Designing a minibinder for the ADP-ribose pyrophosphatase YjhB

The binder covers a mixed surface of strands and loops on YjhB, a NUDIX-family enzyme, where nonpolar side chains lie among arginines and glutamates. The starting design has 74 residues and three helices, with a long loop after the first. All structures and shifts in binding here come from computation, not experiment.

Target: MTATPASFPVSVKGVAVRDGRVLLLRNERSEWELPGGRIERGESPEECLVREVAEETGWRVRAGPILDSWIYHIAAVDRSVFVVTYGCHPDDCGDPVASHEHNDIGLFSPAEAADLHMPDGYKHSIGRWFTMLSGDSNRDRS

Starting design: MSDFDEFLRETFREVVEEEKEKDIDYGPVNLNPSSFSKLSALAREAYLKPGYDDMSEEEKRERLKRFLRRLLNV

Predicted complex (target, then binder):
Amino acid sequence: MTATPASFPVSVKGVAVRDGRVLLLRNERSEWELPGGRIERGESPEECLVREVAEETGWRVRAGPILDSWIYHIAAVDRSVFVVTYGCHPDDCGDPVASHEHNDIGLFSPAEAADLHMPDGYKHSIGRWFTMLSGDSNRDRS
Amino acid sequence: MSDFDEFLRETFREVVEEEKEKDIDYGPVNLNPSSFSKLSALAREAYLKPGYDDMSEEEKRERLKRFLRRLLNV
Repeated sequence: MTATPASFPVSVKGVAVRDGRVLLLRNERSEWELPGGRIERGESPEECLVREVAEETGWRVRAGPILDSWIYHIAAVDRSVFVVTYGCHPDDCGDPVASHEHNDIGLFSPAEAADLHMPDGYKHSIGRWFTMLSGDSNRDRS
Repeated sequence: MSDFDEFLRETFREVVEEEKEKDIDYGPVNLNPSSFSKLSALAREAYLKPGYDDMSEEEKRERLKRFLRRLLNV
């Protein structure tokens, strides 16, 4: 027998954009983060995304494409989490409202988000989704 | 070694054991010194607030467990 395969909890995060701004939450570590959370048994990643975004922000979203994935290490508790990010399509929603699990909530332009205290993986996912949203089917010029 | 640090270590171990019984947590039960130093700093800032000394031991433990579960759940 070789080494045992790695096992990780999975966190599903969403990049939800409305009017050119991404929805972000501020956690107890004073870091900004994408809404989302731990996948539960019997739940698809897309179901997890929709549930977590609604619970945390009050926004109803539809899952879009996977944007990125990586292993996120939480130094204070020496844990690693498999994080997967999705693009999201919010429905006709009102203003977002943070649950009491977070310290703040906001809508940020891509430039504003780039300057926030936030893990690089989330910033990269945000940039990728904005590129895809502004990108077009007009990629073939030959 | 402070009394709070001892309480934090034991409470963290209890939370981890509960979460492992549910097959939710896969990390170490005992933190290395570097990790524990970071955890202690976060816990002291977030948890030790005015009114702490007036709480029962059960209230202190349950509040700390809630905080720790949030840190473990990304």

Each design modifies the best one so far, called the parent, and is compared with it. Changes always refer to binder residues.

1. The binder's loop residue Tyr26 rests against the target's Pro9. What does Y26H do? Prediction: the change is harmless but offers no gain, so the parent stays. His26 forms a backbone hydrogen bond to the target's Arg79, while neighboring loop residues lose their links to the target's Arg38 and Arg79. Gains and losses may cancel.

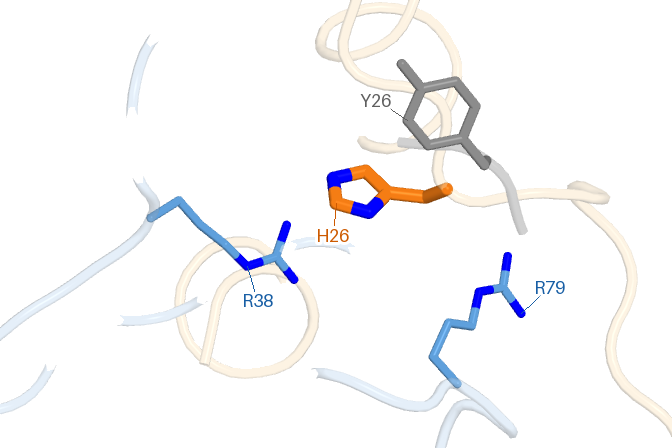
Y26H near the target's Arg38 and Arg79, with the old binder overlaid on the new pose; close-ups show old side chains gray, new ones orange and target residues blue. The close-ups each come from a single predicted structure, whose polar contacts are dashed; the description keeps to bonds found in a majority of the models.

2. The binder's Asp25 forms a salt bridge with the target's Arg79, and its Leu39, in helix 2, touches the target's Ala76. How does D25P+L39A fare? Prediction: it is far less likely to bind, by the model. No reliable binding arrangement emerges. Proline removes a charge and constrains the loop, while alanine gives up nonpolar bulk; either could be responsible.

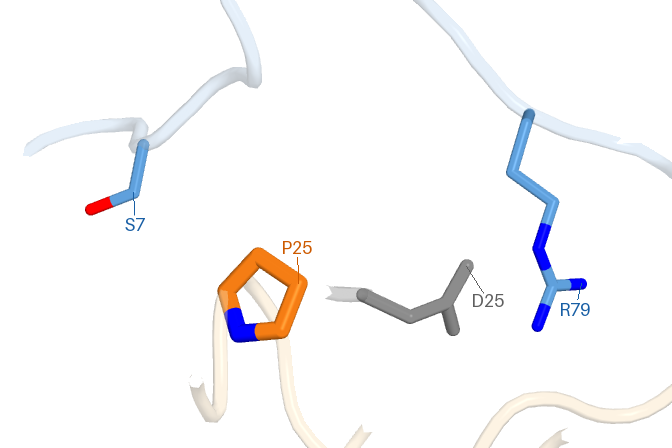
D25P overlaid on the parent's pose, near the target's Ser7 and Arg79.

3. The backbone of binder Gly27 hydrogen-bonds to the target's Arg79. Is there room for a methyl group, as in G27A? Prediction: this lone change is expected to hurt greatly. The binder's placement becomes uncertain. Glycine allows backbone angles that other residues resist, and the loop may need them.

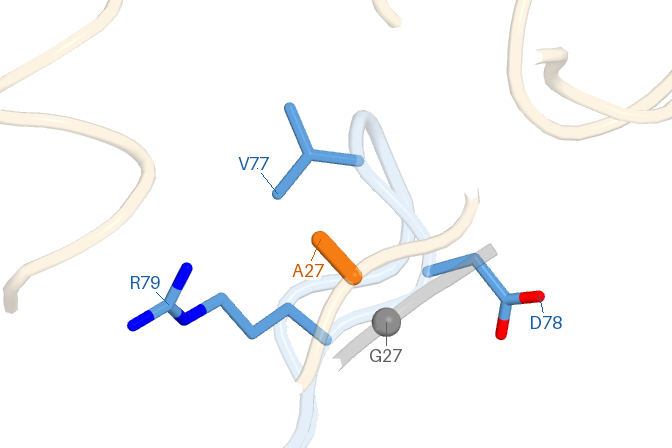
G27A beside the target's Val77, Asp78 and Arg79.

4. In helix 3, binder Arg70 pairs with the target's Glu28 and hydrogen-bonds to its Glu101 backbone. Binder Leu72 lies against the target's Val77 and Arg79, with a backbone bond to its Arg38. What follows from R70N+L72E? Prediction: a weaker binder is expected. Glu72 forms salt bridges with the target's Arg38 and Arg79, but Asn70 makes no lasting contact and the long loop loses backbone bonds. The new charge pairs apparently cannot repay these losses.

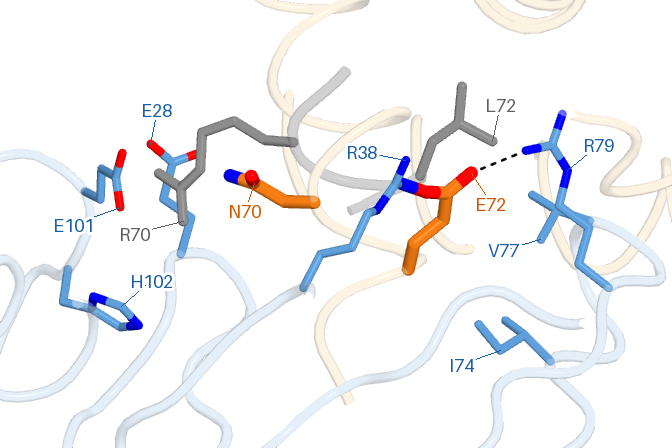
R70N+L72E among the target's Glu28, Arg38, Val77, Arg79 and Glu101.

5. The binder's last residue, Val74, nestles against the target's Tyr72, Ile74 and Val81 and bonds through its backbone to the target's Ser11. What if both it and the Glu28-bound Arg70 shrink, in R70T+V74A? Prediction: the pair is harmful. Thr70 hydrogen-bonds to the target's Arg29 but leaves the glutamates, and Ala74 keeps only the backbone bond. Lost charge pairing and lost nonpolar packing are both plausible causes.

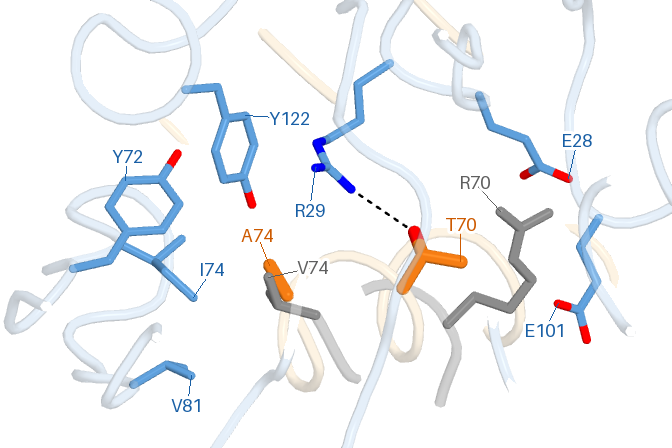
R70T+V74A with the target's Glu28, Arg29, Tyr72, Ile74, Val81 and Glu101.

6. The binder's Asp23 and Asp25 form salt bridges with the target's Arg41 and Arg79, respectively. Can the loop take D23E+D25T? Prediction: the design is expected to be a much weaker binder. It has no dependable position on the target. Short aspartate side chains often stabilize turns, so the loop's shape may suffer along with its charge.

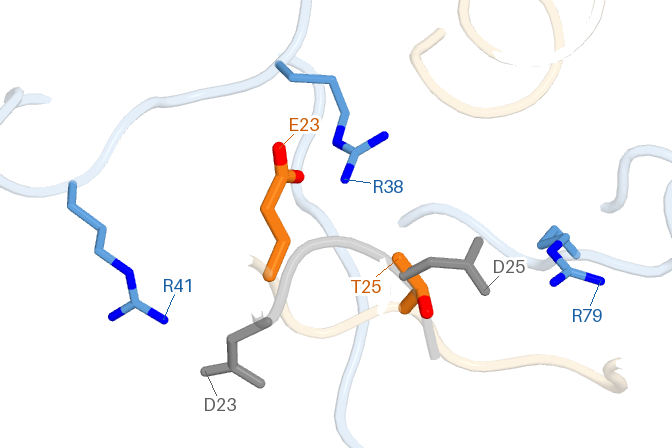
D23E+D25T overlaid on the parent's pose, near the target's Arg38, Arg41 and Arg79.

7. The binder's Leu31 covers the target's Val77, and its Leu39 meets the adjacent Ala76. What comes of L31G+L39K? Prediction: binding is much less likely, by the model. No trustworthy complex forms. Removing one leucine side chain and replacing the other with a charged one probably spoils the cover over this nonpolar patch.

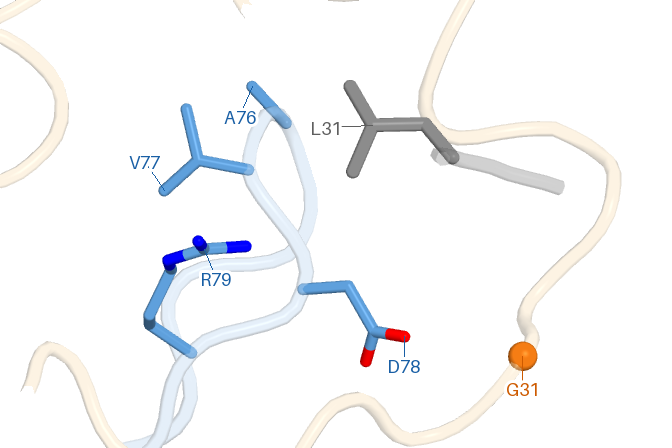
L31G overlaid on the parent's pose, beside target residues Ala76 to Arg79.

8. The binder's Lys38 lies on the target's Ala75 and Ala76, while its Asn73 hydrogen-bonds to the target's Arg38. How does K38I+N73R compare? Prediction: it is expected to be a stronger binder, and becomes the parent. Ile38 offers the same alanines a wholly nonpolar side chain. Arg73 forms a salt bridge with the target's Glu101 and a backbone bond to its Arg29. Both substitutions suit their surroundings, and their contributions cannot be separated.

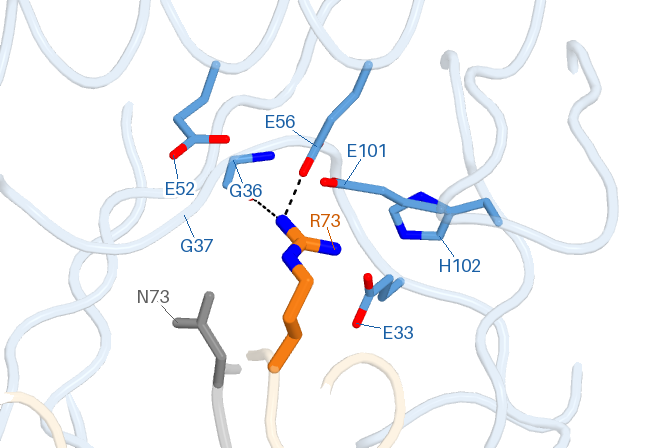
N73R among the target's Glu33, Glu52, Glu56 and Glu101.

9. Binder Leu72 still sits against the target's Val77 and Arg79. What about L72H? Prediction: the change is helpful and is carried forward. His72 keeps the Val77 contact and adds a backbone hydrogen bond to Arg79. The long loop trades several contacts, with binder Asp23 now pairing with the target's Arg38 and Arg79. A compact polar ring may suit this border between nonpolar and charged surface.

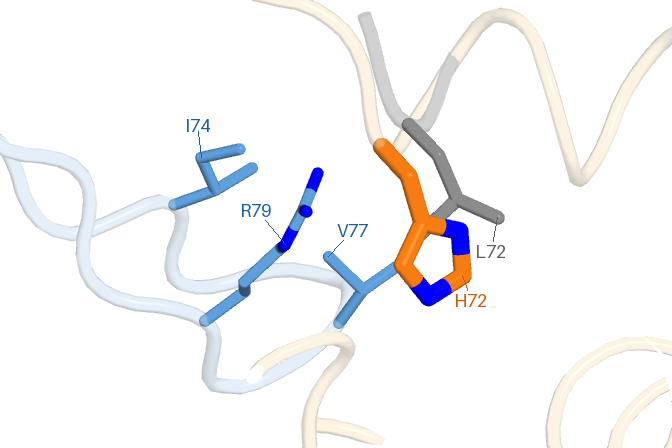
L72H beside the target's Ile74, Val77 and Arg79.

10. Binder Tyr26 now has a backbone bond to the target's Arg79. Binder Leu71 touches the target's Glu28 and Arg29, bonding to the latter through its backbone. What is the effect of Y26H+L71I? Prediction: together they are expected to hurt. Ile71 preserves the leucine's contacts, but His26 has no stable partner and binder Asp23 loses its salt bridges. This suggests a disturbed loop, without isolating the cause.

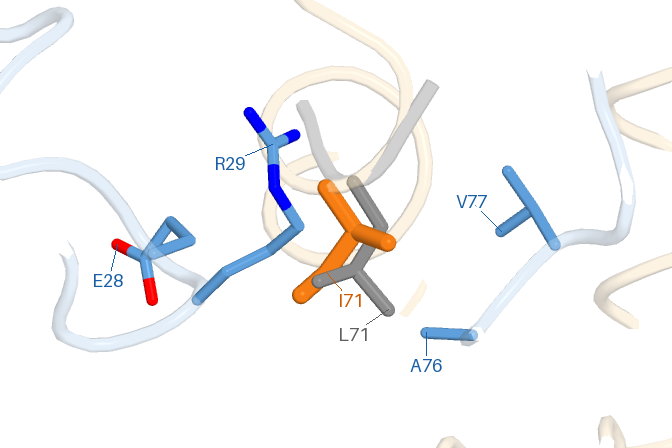
L71I near the target's Glu28, Arg29, Ala76 and Val77.

11. What does Y26H do alone in this parent, where Tyr26 bonds to the target's Arg79? Prediction: the design is less likely to bind, by the model. His26 only grazes Arg79, and the binder's Asp23 and His72 lose their bonds to it. A change tolerated in design 1 thus carries a predicted cost in a different setting.

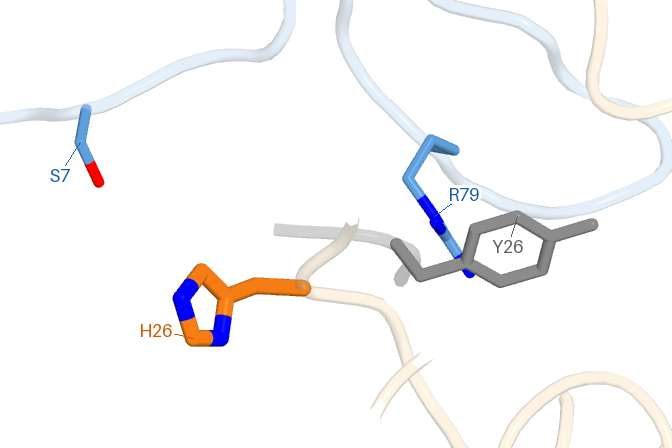
Y26H near the target's Ser7 and Arg79.

12. Binder Ser35 hydrogen-bonds to the backbone of the target's Ala75, and binder Leu39 now just brushes its Ala76. How does S35T+L39R turn out? Prediction: it is very harmful. The binder finds no convincing placement. Threonine may crowd a close contact, or arginine may disrupt the binder's own packing. Every Leu39 replacement so far has fared badly, though always alongside another change.

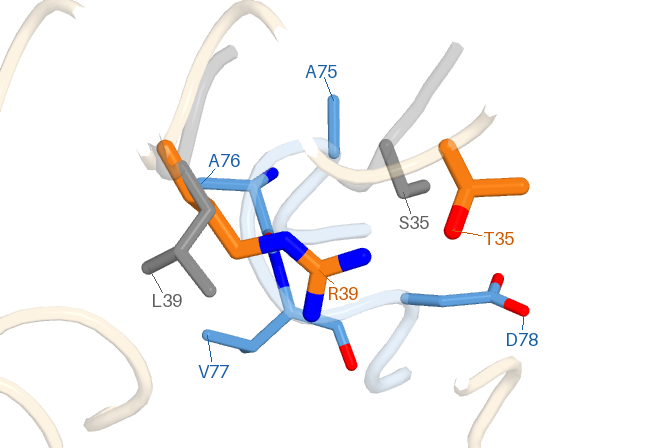
S35T+L39R overlaid on the parent's pose, beside target residues Ala75 to Asp78.

13. The binder's Tyr47, in helix 2, has no persistent target contact, while its Leu71 meets the target's Glu28 and Arg29. What does Y47A+L71I bring? Prediction: this design is more likely to bind, by the model, and becomes the parent. Ala47 stays off the target, Ile71 keeps the same partners, and the binder's Asp23 and Asp25 actually lose bonds. The contacts do not explain the gain, and neither change is tested alone.

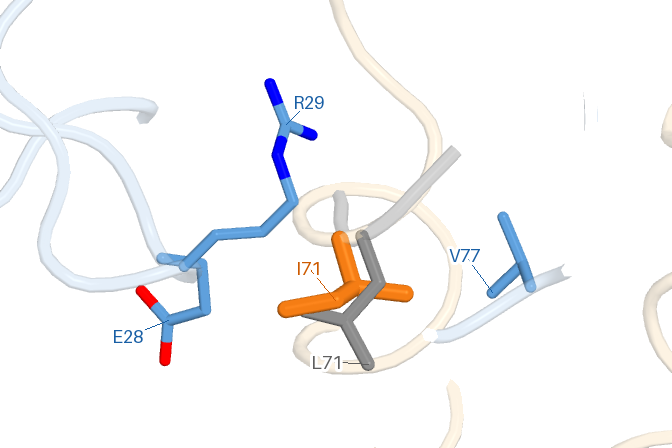
L71I beside the target's Glu28, Arg29 and Val77.

14. Neither Arg13 nor Glu19, in the binder's helix 1, holds a regular contact with the target. Does R13E+E19D matter? Prediction: it is expected to weaken binding. The new residues also stay clear, yet the binder's Phe12, Pro28 and His72 lose contacts with the target's Val77, Asp78 and Arg79, respectively. Altered charge or aspartate's poor helix-forming tendency may shift the binder's structure.

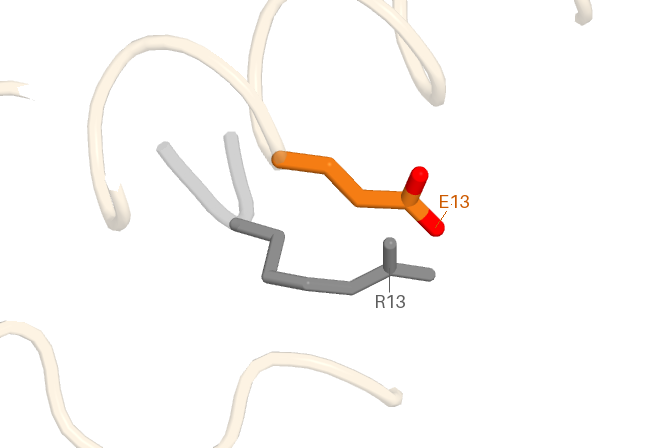
R13E, with no target residue close enough to draw.

15. Binder His72 touches the target's Val77 and has a backbone bond to its Arg79. How does a larger ring do, in H72Y? Prediction: the change is expected to hurt. The tyrosine contacts both residues but lacks the hydrogen bond, and binder Arg73 loses a salt bridge with the target's Glu52. The extra bulk may displace the binder's tail.

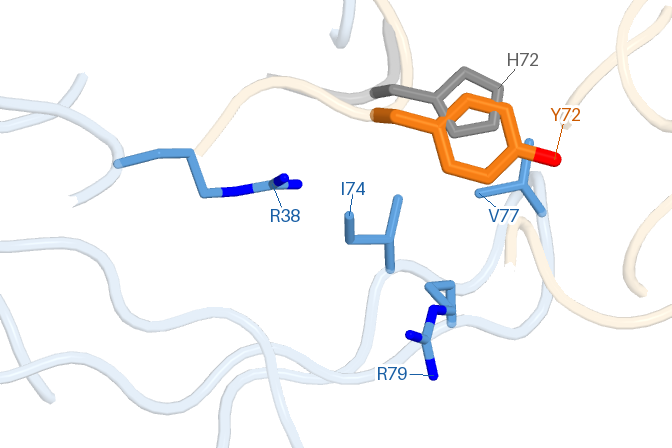
H72Y among the target's Arg38, Ile74, Val77 and Arg79.

16. The binder's Phe12 leans on the target's Val77, and its Phe67 on the target's Glu28. What happens with F12W+F67L? Prediction: a far weaker binder is expected. Both replacements keep their partners, but binder His72 loses its hold on Val77 and Arg79, and binder Arg70 its bond to the target's Glu101 backbone. Resizing these nonpolar residues may alter how the helices fit together.

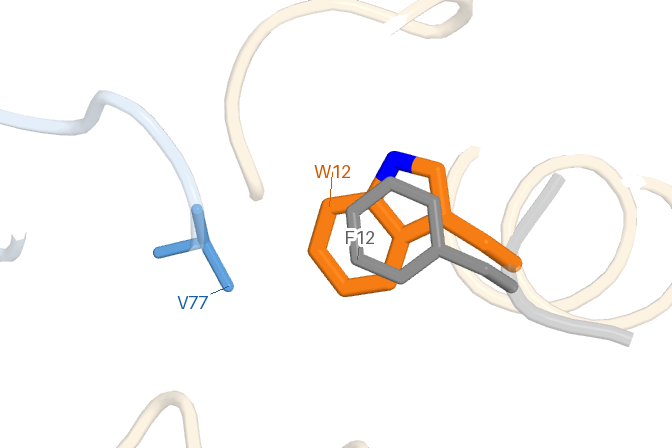
F12W next to the target's Val77.

17. In the current parent, Tyr26 only skims the target's Arg38 and Arg79. What does Y26H do here? Prediction: it is harmful, and the parent stays. His26 makes no sustained contact, and binder His72 loses its backbone bond to Arg79, as in design 11. Tyrosine may support that neighboring interaction indirectly.

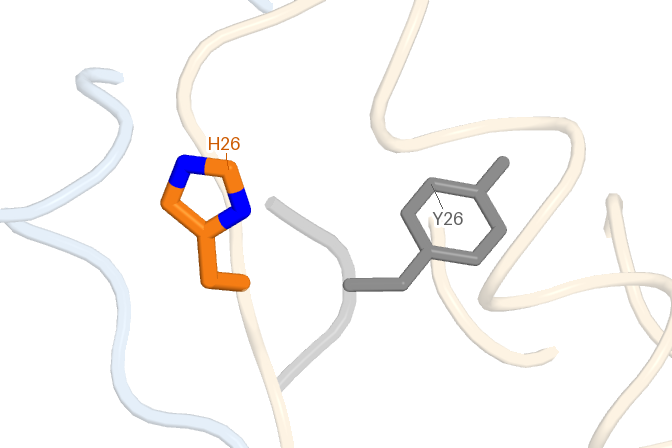
Y26H with the old binder overlaid on the new pose, and no target residue close enough to draw.

The best overall is design 13, carrying K38I+Y47A+L71I+L72H+N73R. By the model, it is far more likely to bind than the starting design, and its interface is predicted with confidence.

Final design: MSDFDEFLRETFREVVEEEKEKDIDYGPVNLNPSSFSILSALAREAALKPGYDDMSEEEKRERLKRFLRRIHRV

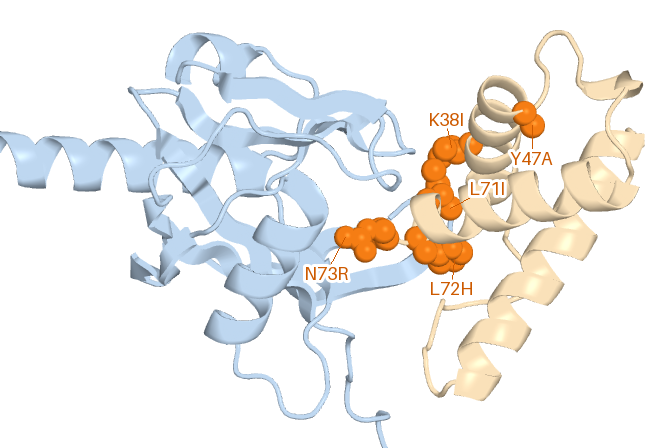
The final complex, with the target pale blue, the binder pale orange and side chains that differ from the start as orange spheres.

What does this target want from a binder? The predictions favor nonpolar cover for its Ala75–Val77 stretch, supplied by the binder's Phe12, Leu31 and Ile38, with a small Ser35 bonding to the backbone. They favor arginines at binder positions 70 and 73, which in the final design reach the target's Glu28 and its Glu52, Glu56 and Glu101, respectively. Between them, isoleucine at 71 meets the target's Arg29, and histidine at 72 does better than leucine or tyrosine beside its Val77 and Arg79. A terminal valine fits against the target's Tyr72, Ile74 and Val81.

The predictions disfavor replacing the binder's Gly27 with alanine or, in the later parents, its Tyr26 with histidine. Paired changes also argue for keeping its Asp25, Leu39 and Phe67, and for caution with helix 1 residues even where they do not touch the target.